# Designing a nanobody against a YkgJ family cysteine cluster protein

The target is a YkgJ family cysteine cluster protein from a Spirochaetota bacterium.

Target sequence: MYISQNYYSLFPQLQKIIQLYEEVEKITNNVKNLFSVNCPHGCGQCCKTASHNIEASIIEMLPLCLYLYEHTNYQLWLDKALDNLCPFYKAETLYNDAGCCAVYEYRPLVCRLFGFSFMKNKYGAIVPVACSTLQNQYTAKKEIVAIHFSNLPHMSSLSMQSMMIDPARSERYPINEAFIKAMEYVILKIRLMHYQSDYNKTA

Starting nanobody, numbered sequentially along the chain: QVQLVESGGGLVQPGGSLRLSCAASRSNLDEYDTGWYRQAPGKERESVASHWVLPITKYADSVKGRFTISRDNAKNTVYLQMNSLKPEDTAVYYCTTEDFRTYEISWGQGTQVTVSS

Folding the sequences together gives this model.
Amino acid sequence: MYISQNYYSLFPQLQKIIQLYEEVEKITNNVKNLFSVNCPHGCGQCCKTASHNIEASIIEMLPLCLYLYEHTNYQLWLDKALDNLCPFYKAETLYNDAGCCAVYEYRPLVCRLFGFSFMKNKYGAIVPVACSTLQNQYTAKKEIVAIHFSNLPHMSSLSMQSMMIDPARSERYPINEAFIKAMEYVILKIRLMHYQSDYNKTA
Amino acid sequence: QVQLVESGGGLVQPGGSLRLSCAASRSNLDEYDTGWYRQAPGKERESVASHWVLPITKYADSVKGRFTISRDNAKNTVYLQMNSLKPEDTAVYYCTTEDFRTYEISWGQGTQVTVSS
């Protein structure tokens, strides 16, 4: 990740959430291999979905917000997040030959788990948390789900791990609202750090 | 609409270097994905390099390791450093922008680069 080392001191939870995301990458790759499932190249169906149906927490957004704060005019992203669409989806355009997430390495937990995690439905059955394309791939593999159900990654369990990293910033919001609140948290904490530094120099 | 003016083209021998500049006005480049296209005689325009609003750069395979795109937001200018030039690099080079929010595209008028003995 392209995040300056001084932010690891200012946000002690940053190391833990990045470590969780590294572990999640291994977990989701195992699911892809076990079921022989994957998203089509250039697919952005999840990213094009209205943001109201996808929730995240402030802690999940922390790596993304720090990356954007350090390397971009972050106000542009705050303004774009007021729309009902993901601000980070890069469509097929002049500079991009297939749709993609422009911040793929920095995605919040929910974006990493969708398509490659599981939940219990209201009947107690283990079902994939996935779009229709991936659901069809999993349906062909029902016996694998039944055999491995206790070892499959559960979205709720992994979400709980992110909550335990930073309980104070674990409340869930619609994903664009979570991003806005997370960016506000980052900005406030950096401003307080600068204020404390300036006060110490004059005191 | 952003207005784009290219400069720095010219005639150069094979193995030589040129630095193209693209000055923008009427808008700040930090709100745009930026890049360079080229068009050789009898060929379609092709992407050469891009620098996104994010710190992401992309290059055509034919120029990787020889060309470098950079951006100076204080000067509102995008650069293309072209090293180890080949006759195949002969083209009109266009500066391009894409509005980060609307995807609206702007093109410069182009600058000729000729690589010849």

All structures and outcomes here are computed by a prediction model, not measured, and real binding may differ.

## The binding loops and their margins

How does the candidate D30E/L54A/R101K compare with the starting nanobody?

Result: It is superior by the score and becomes the reference. Binder D30 only grazed target L76, whereas the longer E30 hydrogen-bonds to target N73. Binder A54 keeps leucine's contacts with target W77 and A102 but gives up Y67 and V103, and K101 preserves the salt bridge to target D79. Binder W52, P55 and I56 gain contacts, so the smaller alanine may let CDR2 settle closer, though no substitution is tested alone.

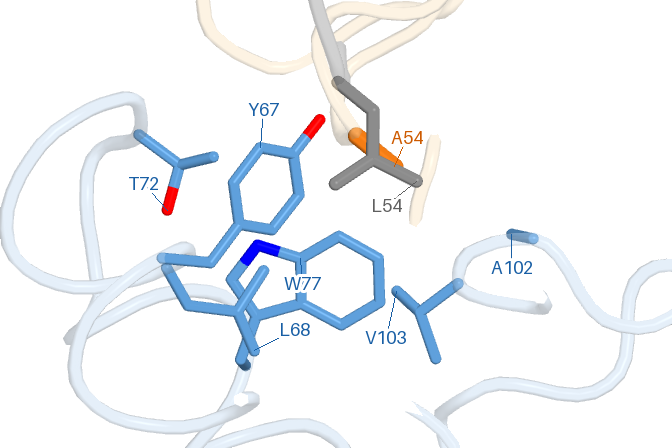
Binder L54A near target Y67, W77, A102 and V103, with the old side chain gray, the new one orange and target residues blue. Each close-up shows one of several predicted models, with close polar atoms joined by dashes; the text counts only contacts that most of the models share.

What does I105E do in the nanobody's CDR3?

Result: The score is essentially unchanged, and the reference stays. Glutamate lies against target L94 as isoleucine did, presumably using the hydrocarbon part of its side chain. Elsewhere, binder Y103 gains contact with target A91, while binder K58 loses its hydrogen bond to target N96.

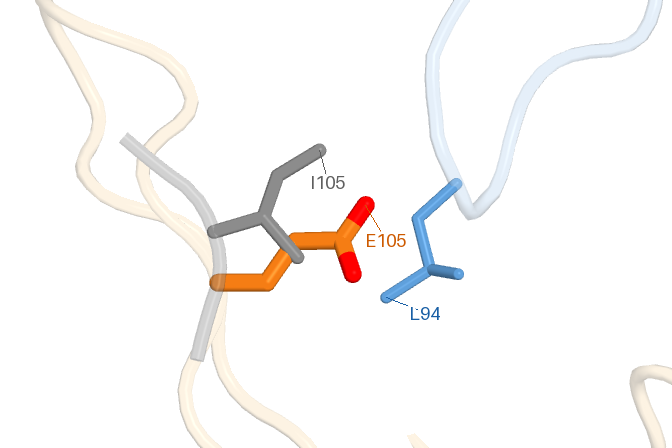
Binder I105E beside target L94.

## Around target K90 and Y95

How does T34V/E98R/Y103N fare?

Result: This candidate is predicted to diminish binding and is dropped. Binder E98 formed a salt bridge with target K90. Arginine puts a positive charge beside that lysine, a plausible cost despite new salt bridges to target E92 and D97. Binder N103 trades faint contacts with target K80 and Y89 for one with E92, and position 34 still only brushes target Y95. Binder D33 and W52 both lose contact with Y95.

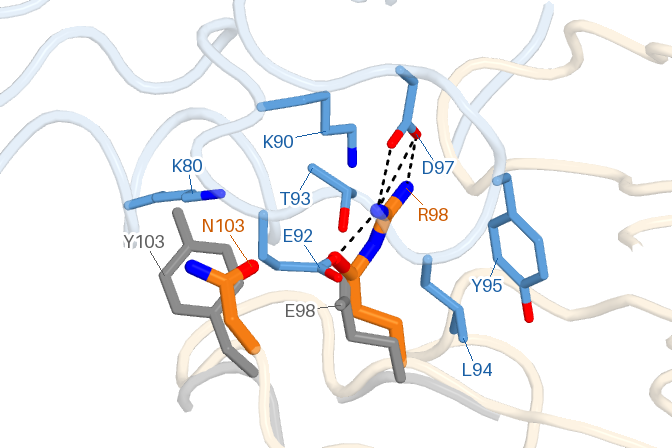
Binder E98R and Y103N among target K80, K90, E92, Y95 and D97.

What follows from G35M/I56L?

Result: The candidate is far inferior by the score, with no reliable pose, and the reference stands. Binder G35 made a backbone hydrogen bond to target Y95, and I56 rested against target A102. A methionine where there was no side chain could crowd Y95, although the leucine may also contribute.

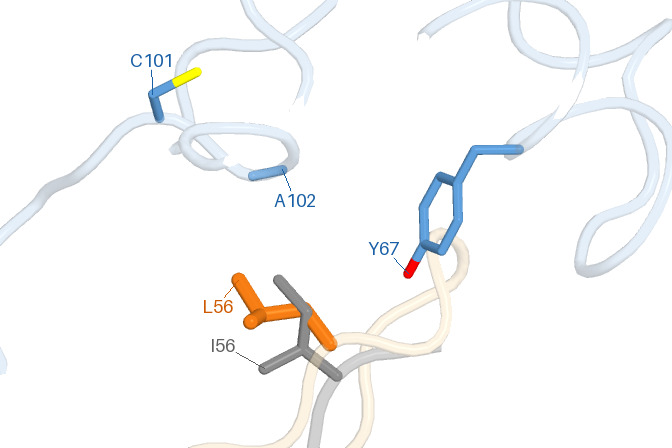
Binder I56L near target Y67, C101 and A102.

What is the effect of D33Q/T34Y/W52E?

Result: Predicted binding falls sharply, and the model cannot place the nanobody with confidence. Binder D33 paired with target K90 and touched Y95, while W52 spread across target K90, Y95, N96 and C100. Glutamine lacks the charge for that salt bridge, and glutamate cannot supply tryptophan's broad surface. Tyrosine also adds bulk at binder position 34, which hardly met the target. Any of these could matter, and none is kept.

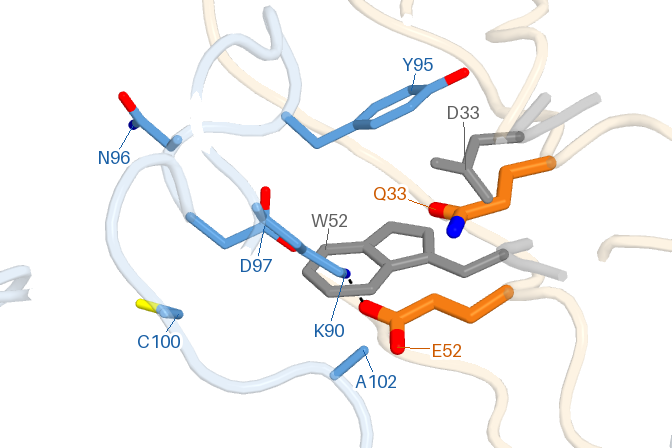
Binder W52E and D33Q near target K90, Y95, N96 and C100.

## The target's helical face and nearby loops

How does the CDR3 candidate F100M/K101R/Y103K compare with the reference?

Result: By the score it is far inferior, so it is discarded. Binder M100 still touches target L76 and W77 and hydrogen-bonds to K80 through the backbone, but lacks the ring's packing against K80. Binder R101 keeps the salt bridge to target D79 and adds contact with L76, while K103 finds no stable partner. Hydrogen bonds from binder E30 to target N73 and from binder G35 to target Y95 also vanish, suggesting that the disturbance spreads beyond CDR3.

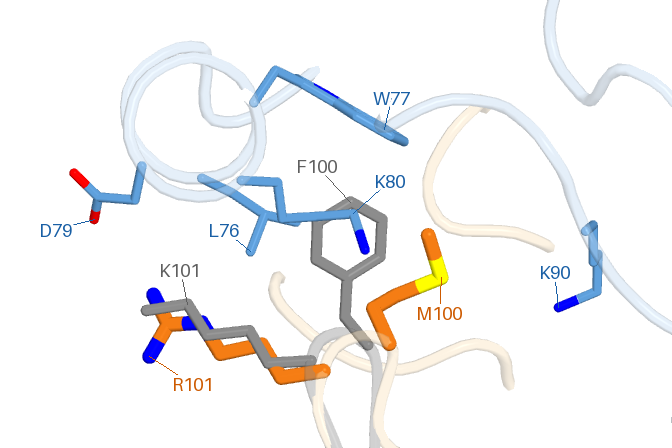
Binder F100M and K101R near target L76, W77, D79 and K80.

What happens with P55G alone?

Result: Glycine is predicted to boost binding, and this candidate becomes the reference. Binder P55 sat against target Y67, H71 and T72, whereas G55 only skims Y67 and T72. Fewer contacts do not explain a gain. One possibility is that removing proline's rigid ring lets the CDR2 backbone take a shape that better suits the target.

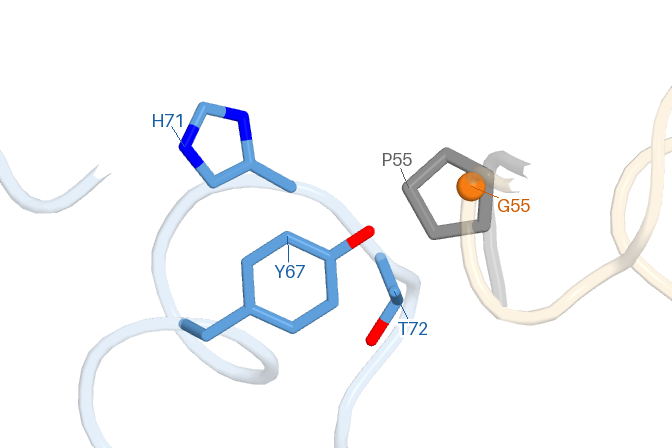
Binder P55G near target Y67, H71 and T72.

What does the pair E31R/I105E do?

Result: The pair is superior by the score, and both substitutions enter the reference. Binder R31 contacts target L76 just as glutamate did, and E105 remains against target L94. Elsewhere, binder F100 gains a backbone hydrogen bond to target K80, and binder Y103 bonds to the backbone of target A91. I105E alone was neutral in an earlier reference, which points toward R31, but the arginine is never tested separately and its own contact does not explain the gain.

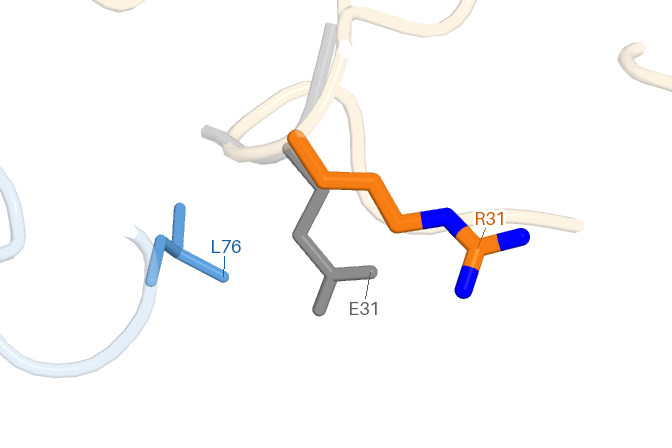
Binder E31R beside target L76.

## Near target N96 and A102

How does T34V/K58V fare?

Result: Predicted binding holds about level, and the reference is retained. Valine cannot reproduce the hydrogen bond from binder K58 to target N96, and binder position 34 still makes only glancing contact with target Y95. Binder K101 gains a salt bridge to target D83. The N96 bond seems dispensable, or its loss is offset.

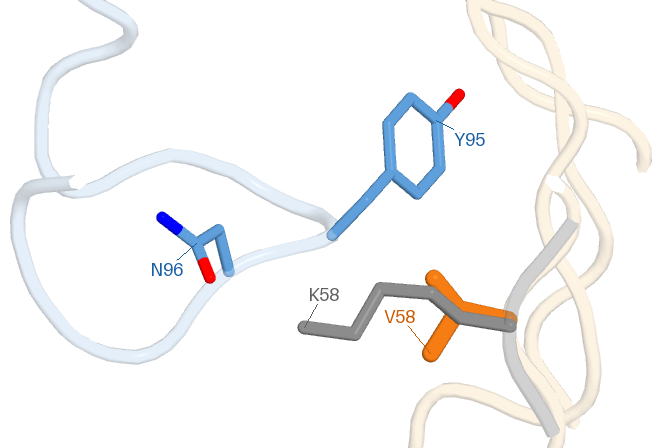
Binder K58V near target Y95 and N96.

And if K58V is paired differently, as I56T/K58V?

Result: The score again shows no real difference, so neither substitution is adopted. Binder T56 replaces isoleucine's nonpolar contact with target A102 by a hydrogen bond to that residue's backbone. The bond to target N96 is lost, as is binder W107's contact with target L94, while binder K101 again pairs with target D83. These exchanges may roughly cancel.

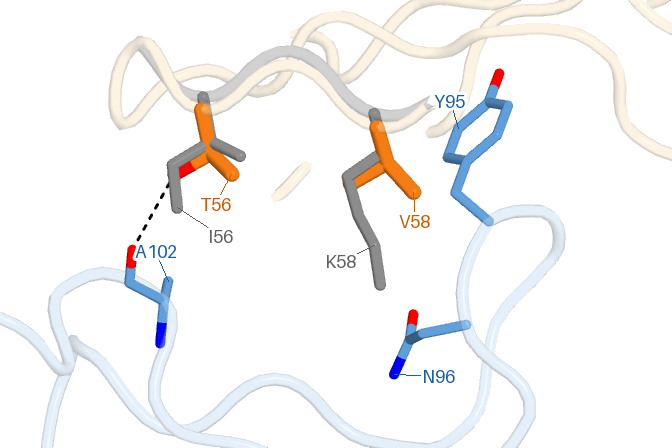
Binder I56T and K58V near target Y95, N96 and A102.

## CDR2 and CDR3 around target W77

What comes of V53T/A54G?

Result: These small changes are predicted to diminish binding greatly, leaving no dependable pose, and are dropped. Binder V53 and A54 both touched target W77, and A54 also met target A102 and made a backbone hydrogen bond to Y67. Threonine puts a hydroxyl where valine had a methyl, and glycine removes alanine's side chain. Together they probably leave too little nonpolar surface against the tryptophan.

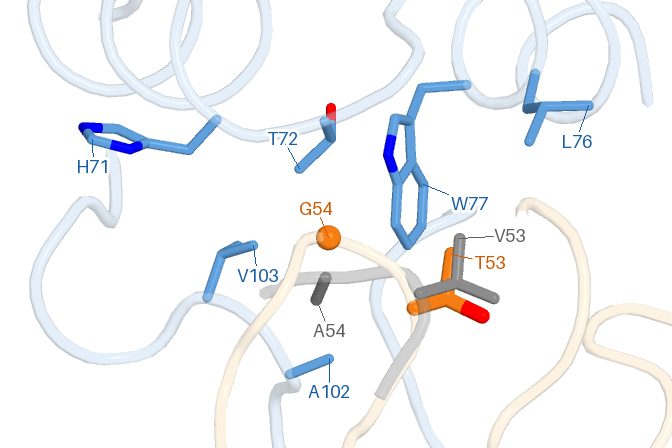
Binder A54G and V53T, laid onto the reference pose, near target L76, W77, A102 and V103.

How does V53P/K58Q/F100Y compare?

Result: It is far inferior by the score, has no convincing pose, and is set aside. Proline constrains the backbone where binder V53 met target W77, and tyrosine adds a hydroxyl to the ring of binder F100, which lay against target L76, W77 and K80. Glutamine replaces the lysine that bonded to target N96. Since earlier candidates tolerated losing that lysine, positions 53 and 100 are the likelier causes.

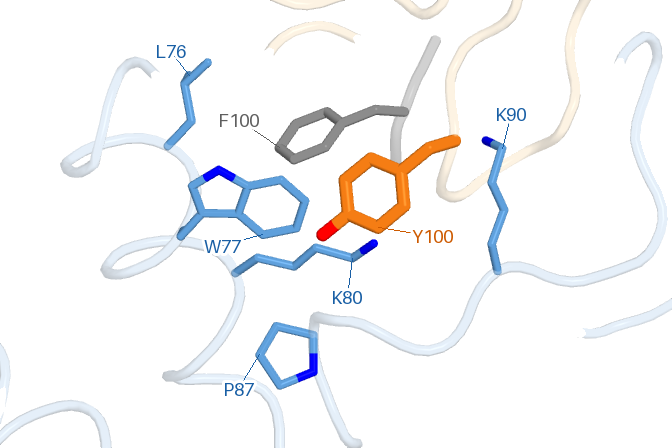
Binder F100Y, laid onto the reference pose, near target L76, W77, K80 and K90.

What is the outcome of V53I/G55E/E98D?

Result: A large drop in binding is predicted, and the reference stays. Binder I53 still touches target W77, and E55 only brushes target Y67, H71 and T72. Binder D98 keeps glutamate's charge but is one carbon shorter. It loses the salt bridge to target K90, the contact with T93 and the hydrogen bond to the L94 backbone, touching Y95 instead. Reach may therefore matter as well as charge, although the CDR2 substitutions could share the blame.

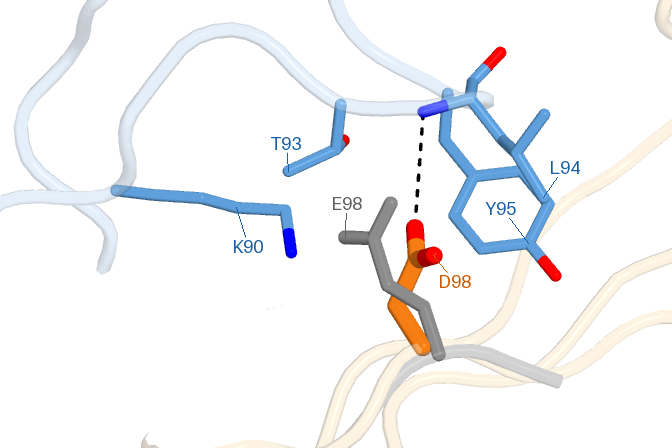
Binder E98D near target K90, T93, L94 and Y95.

What does I56T do by itself?

Result: It is neutral by the score and is not carried forward. This time the threonine only grazes target A102, without the hydrogen bond seen earlier, and binder K101 gains the salt bridge to target D83. Close packing at binder position 56 appears to be optional.

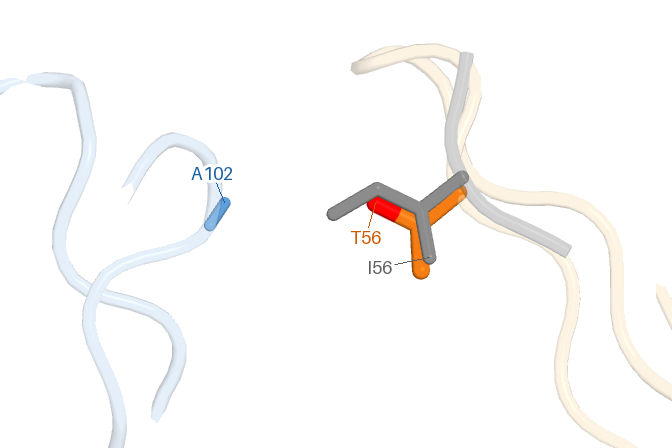
Binder I56T beside target A102.

How does the single substitution V53F fare?

Result: Phenylalanine is predicted to diminish binding greatly, so valine stays. Binder V53 touched target W77, but the larger ring lies against L76 and K80 instead. Its neighbours shift too: binder A54 meets target N73 and L76, and binder I56 moves onto target W77. Binder W52 loses target N96 and C100, and binder E30 loses its packing against N73. The ring seems too big for valine's place, pushing CDR2 out of position.

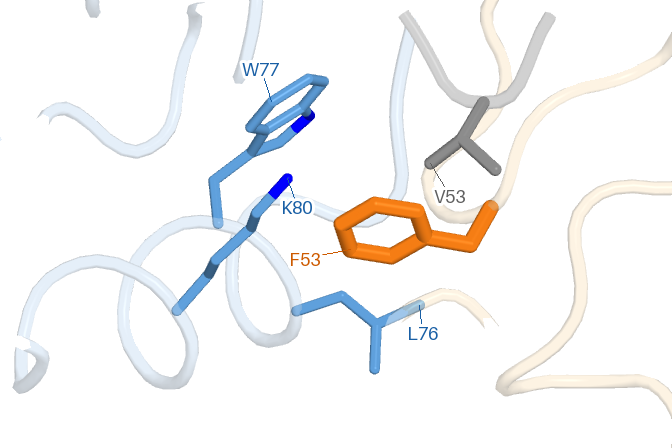
Binder V53F near target L76, W77 and K80.

## The target loop from K90 to Y95

What follows from G35L/T96D/Y103I?

Result: The score rates this candidate far inferior, no trustworthy pose emerges, and it is dropped. Binder G35 and T96 both hydrogen-bonded to target Y95. Leucine adds bulk there, as methionine did earlier, and aspartate brings a charge into a closely packed spot. Isoleucine lacks the ring and hydroxyl of binder Y103, which touched target A91 and T93 and bonded to the A91 backbone. The three effects cannot be separated.

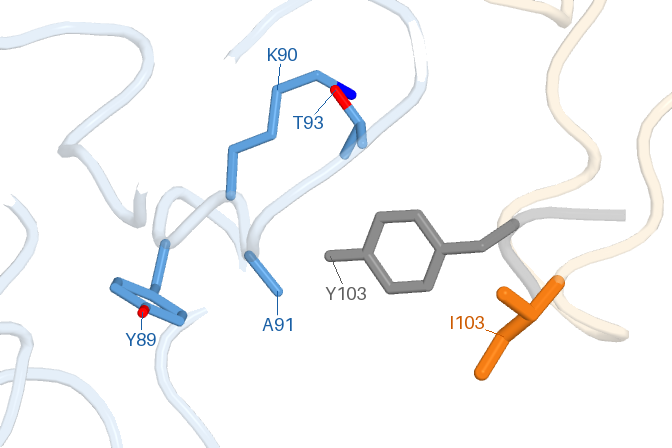
Binder Y103I, laid onto the reference pose, near target Y89, K90, A91 and T93.

What is the effect of D33Q/T34I/E98Q?

Result: Predicted binding is greatly diminished, with no well-defined pose, and the reference is kept. Binder D33 and E98 each formed a salt bridge with target K90, and neutral glutamines can form neither. Binder T34 only brushed target Y95 and had tolerated valine, so the lost charges are the likelier explanation, though isoleucine is not tested alone.

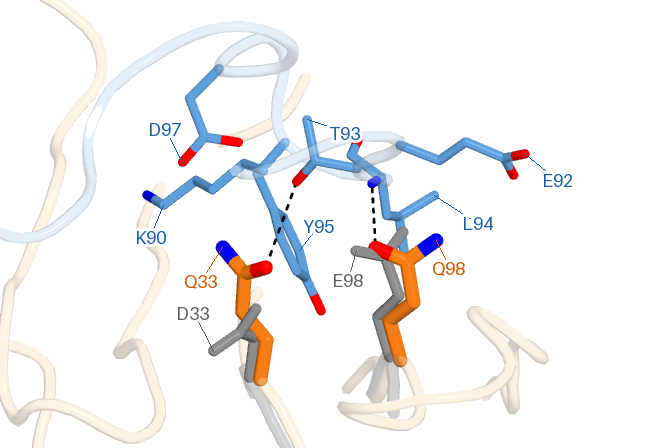
Binder E98Q and D33Q near target K90, T93, L94 and Y95.

## What this target wants from a binder

The best design carries D30E/E31R/L54A/P55G/R101K/I105E. It is far superior to the start by the score, and its predicted interface is moderately confident.

Final nanobody: QVQLVESGGGLVQPGGSLRLSCAASRSNLERYDTGWYRQAPGKERESVASHWVAGITKYADSVKGRFTISRDNAKNTVYLQMNSLKPEDTAVYYCTTEDFKTYEESWGQGTQVTVSS

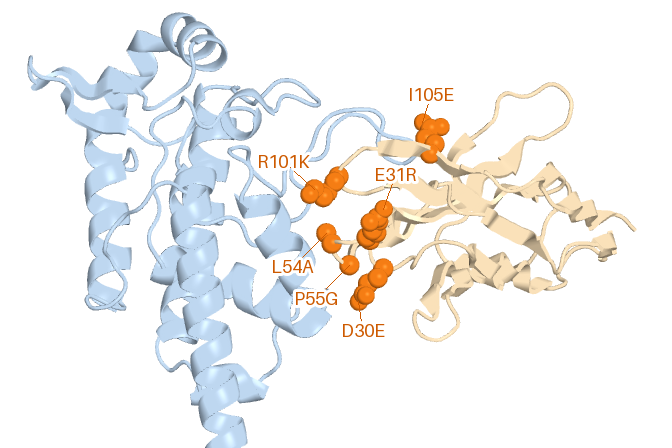
The final complex, with the target pale blue, the binder pale orange and side chains that differ from the start as orange spheres.

The predictions favor a close fit around the target loop holding K90, L94 and Y95. Target K90 is best met by two acids, aspartate at binder position 33 and the longer glutamate at 98. Target Y95 is surrounded by binder Y37, S50, the broad ring of W52, and hydrogen bonds from G35, T96 and T97. Binder Y37, E105 and W107 cover target L94, while Y103 bonds to the backbone of target A91.

At target W77, the predictions favor compact nonpolar side chains at binder positions 53 and 54, valine and alanine, followed by a flexible glycine at 55. Binder F100 spans target L76, W77 and K80 with a nonpolar ring. Binder E30, R31 and K101 arrived in improved candidates, but their individual value is unresolved. There is more latitude at binder positions 34, 56, 58 and 105, where valine, threonine, valine and glutamate respectively were tolerated.

The predictions argue most directly against a bulky ring at binder position 53. From combined substitutions, they also disfavor adding a large side chain at 35, replacing the aromatics at 52, 100 or 103, reducing the nonpolar surface facing target W77, and neutralizing, shortening or reversing the acids that meet target K90.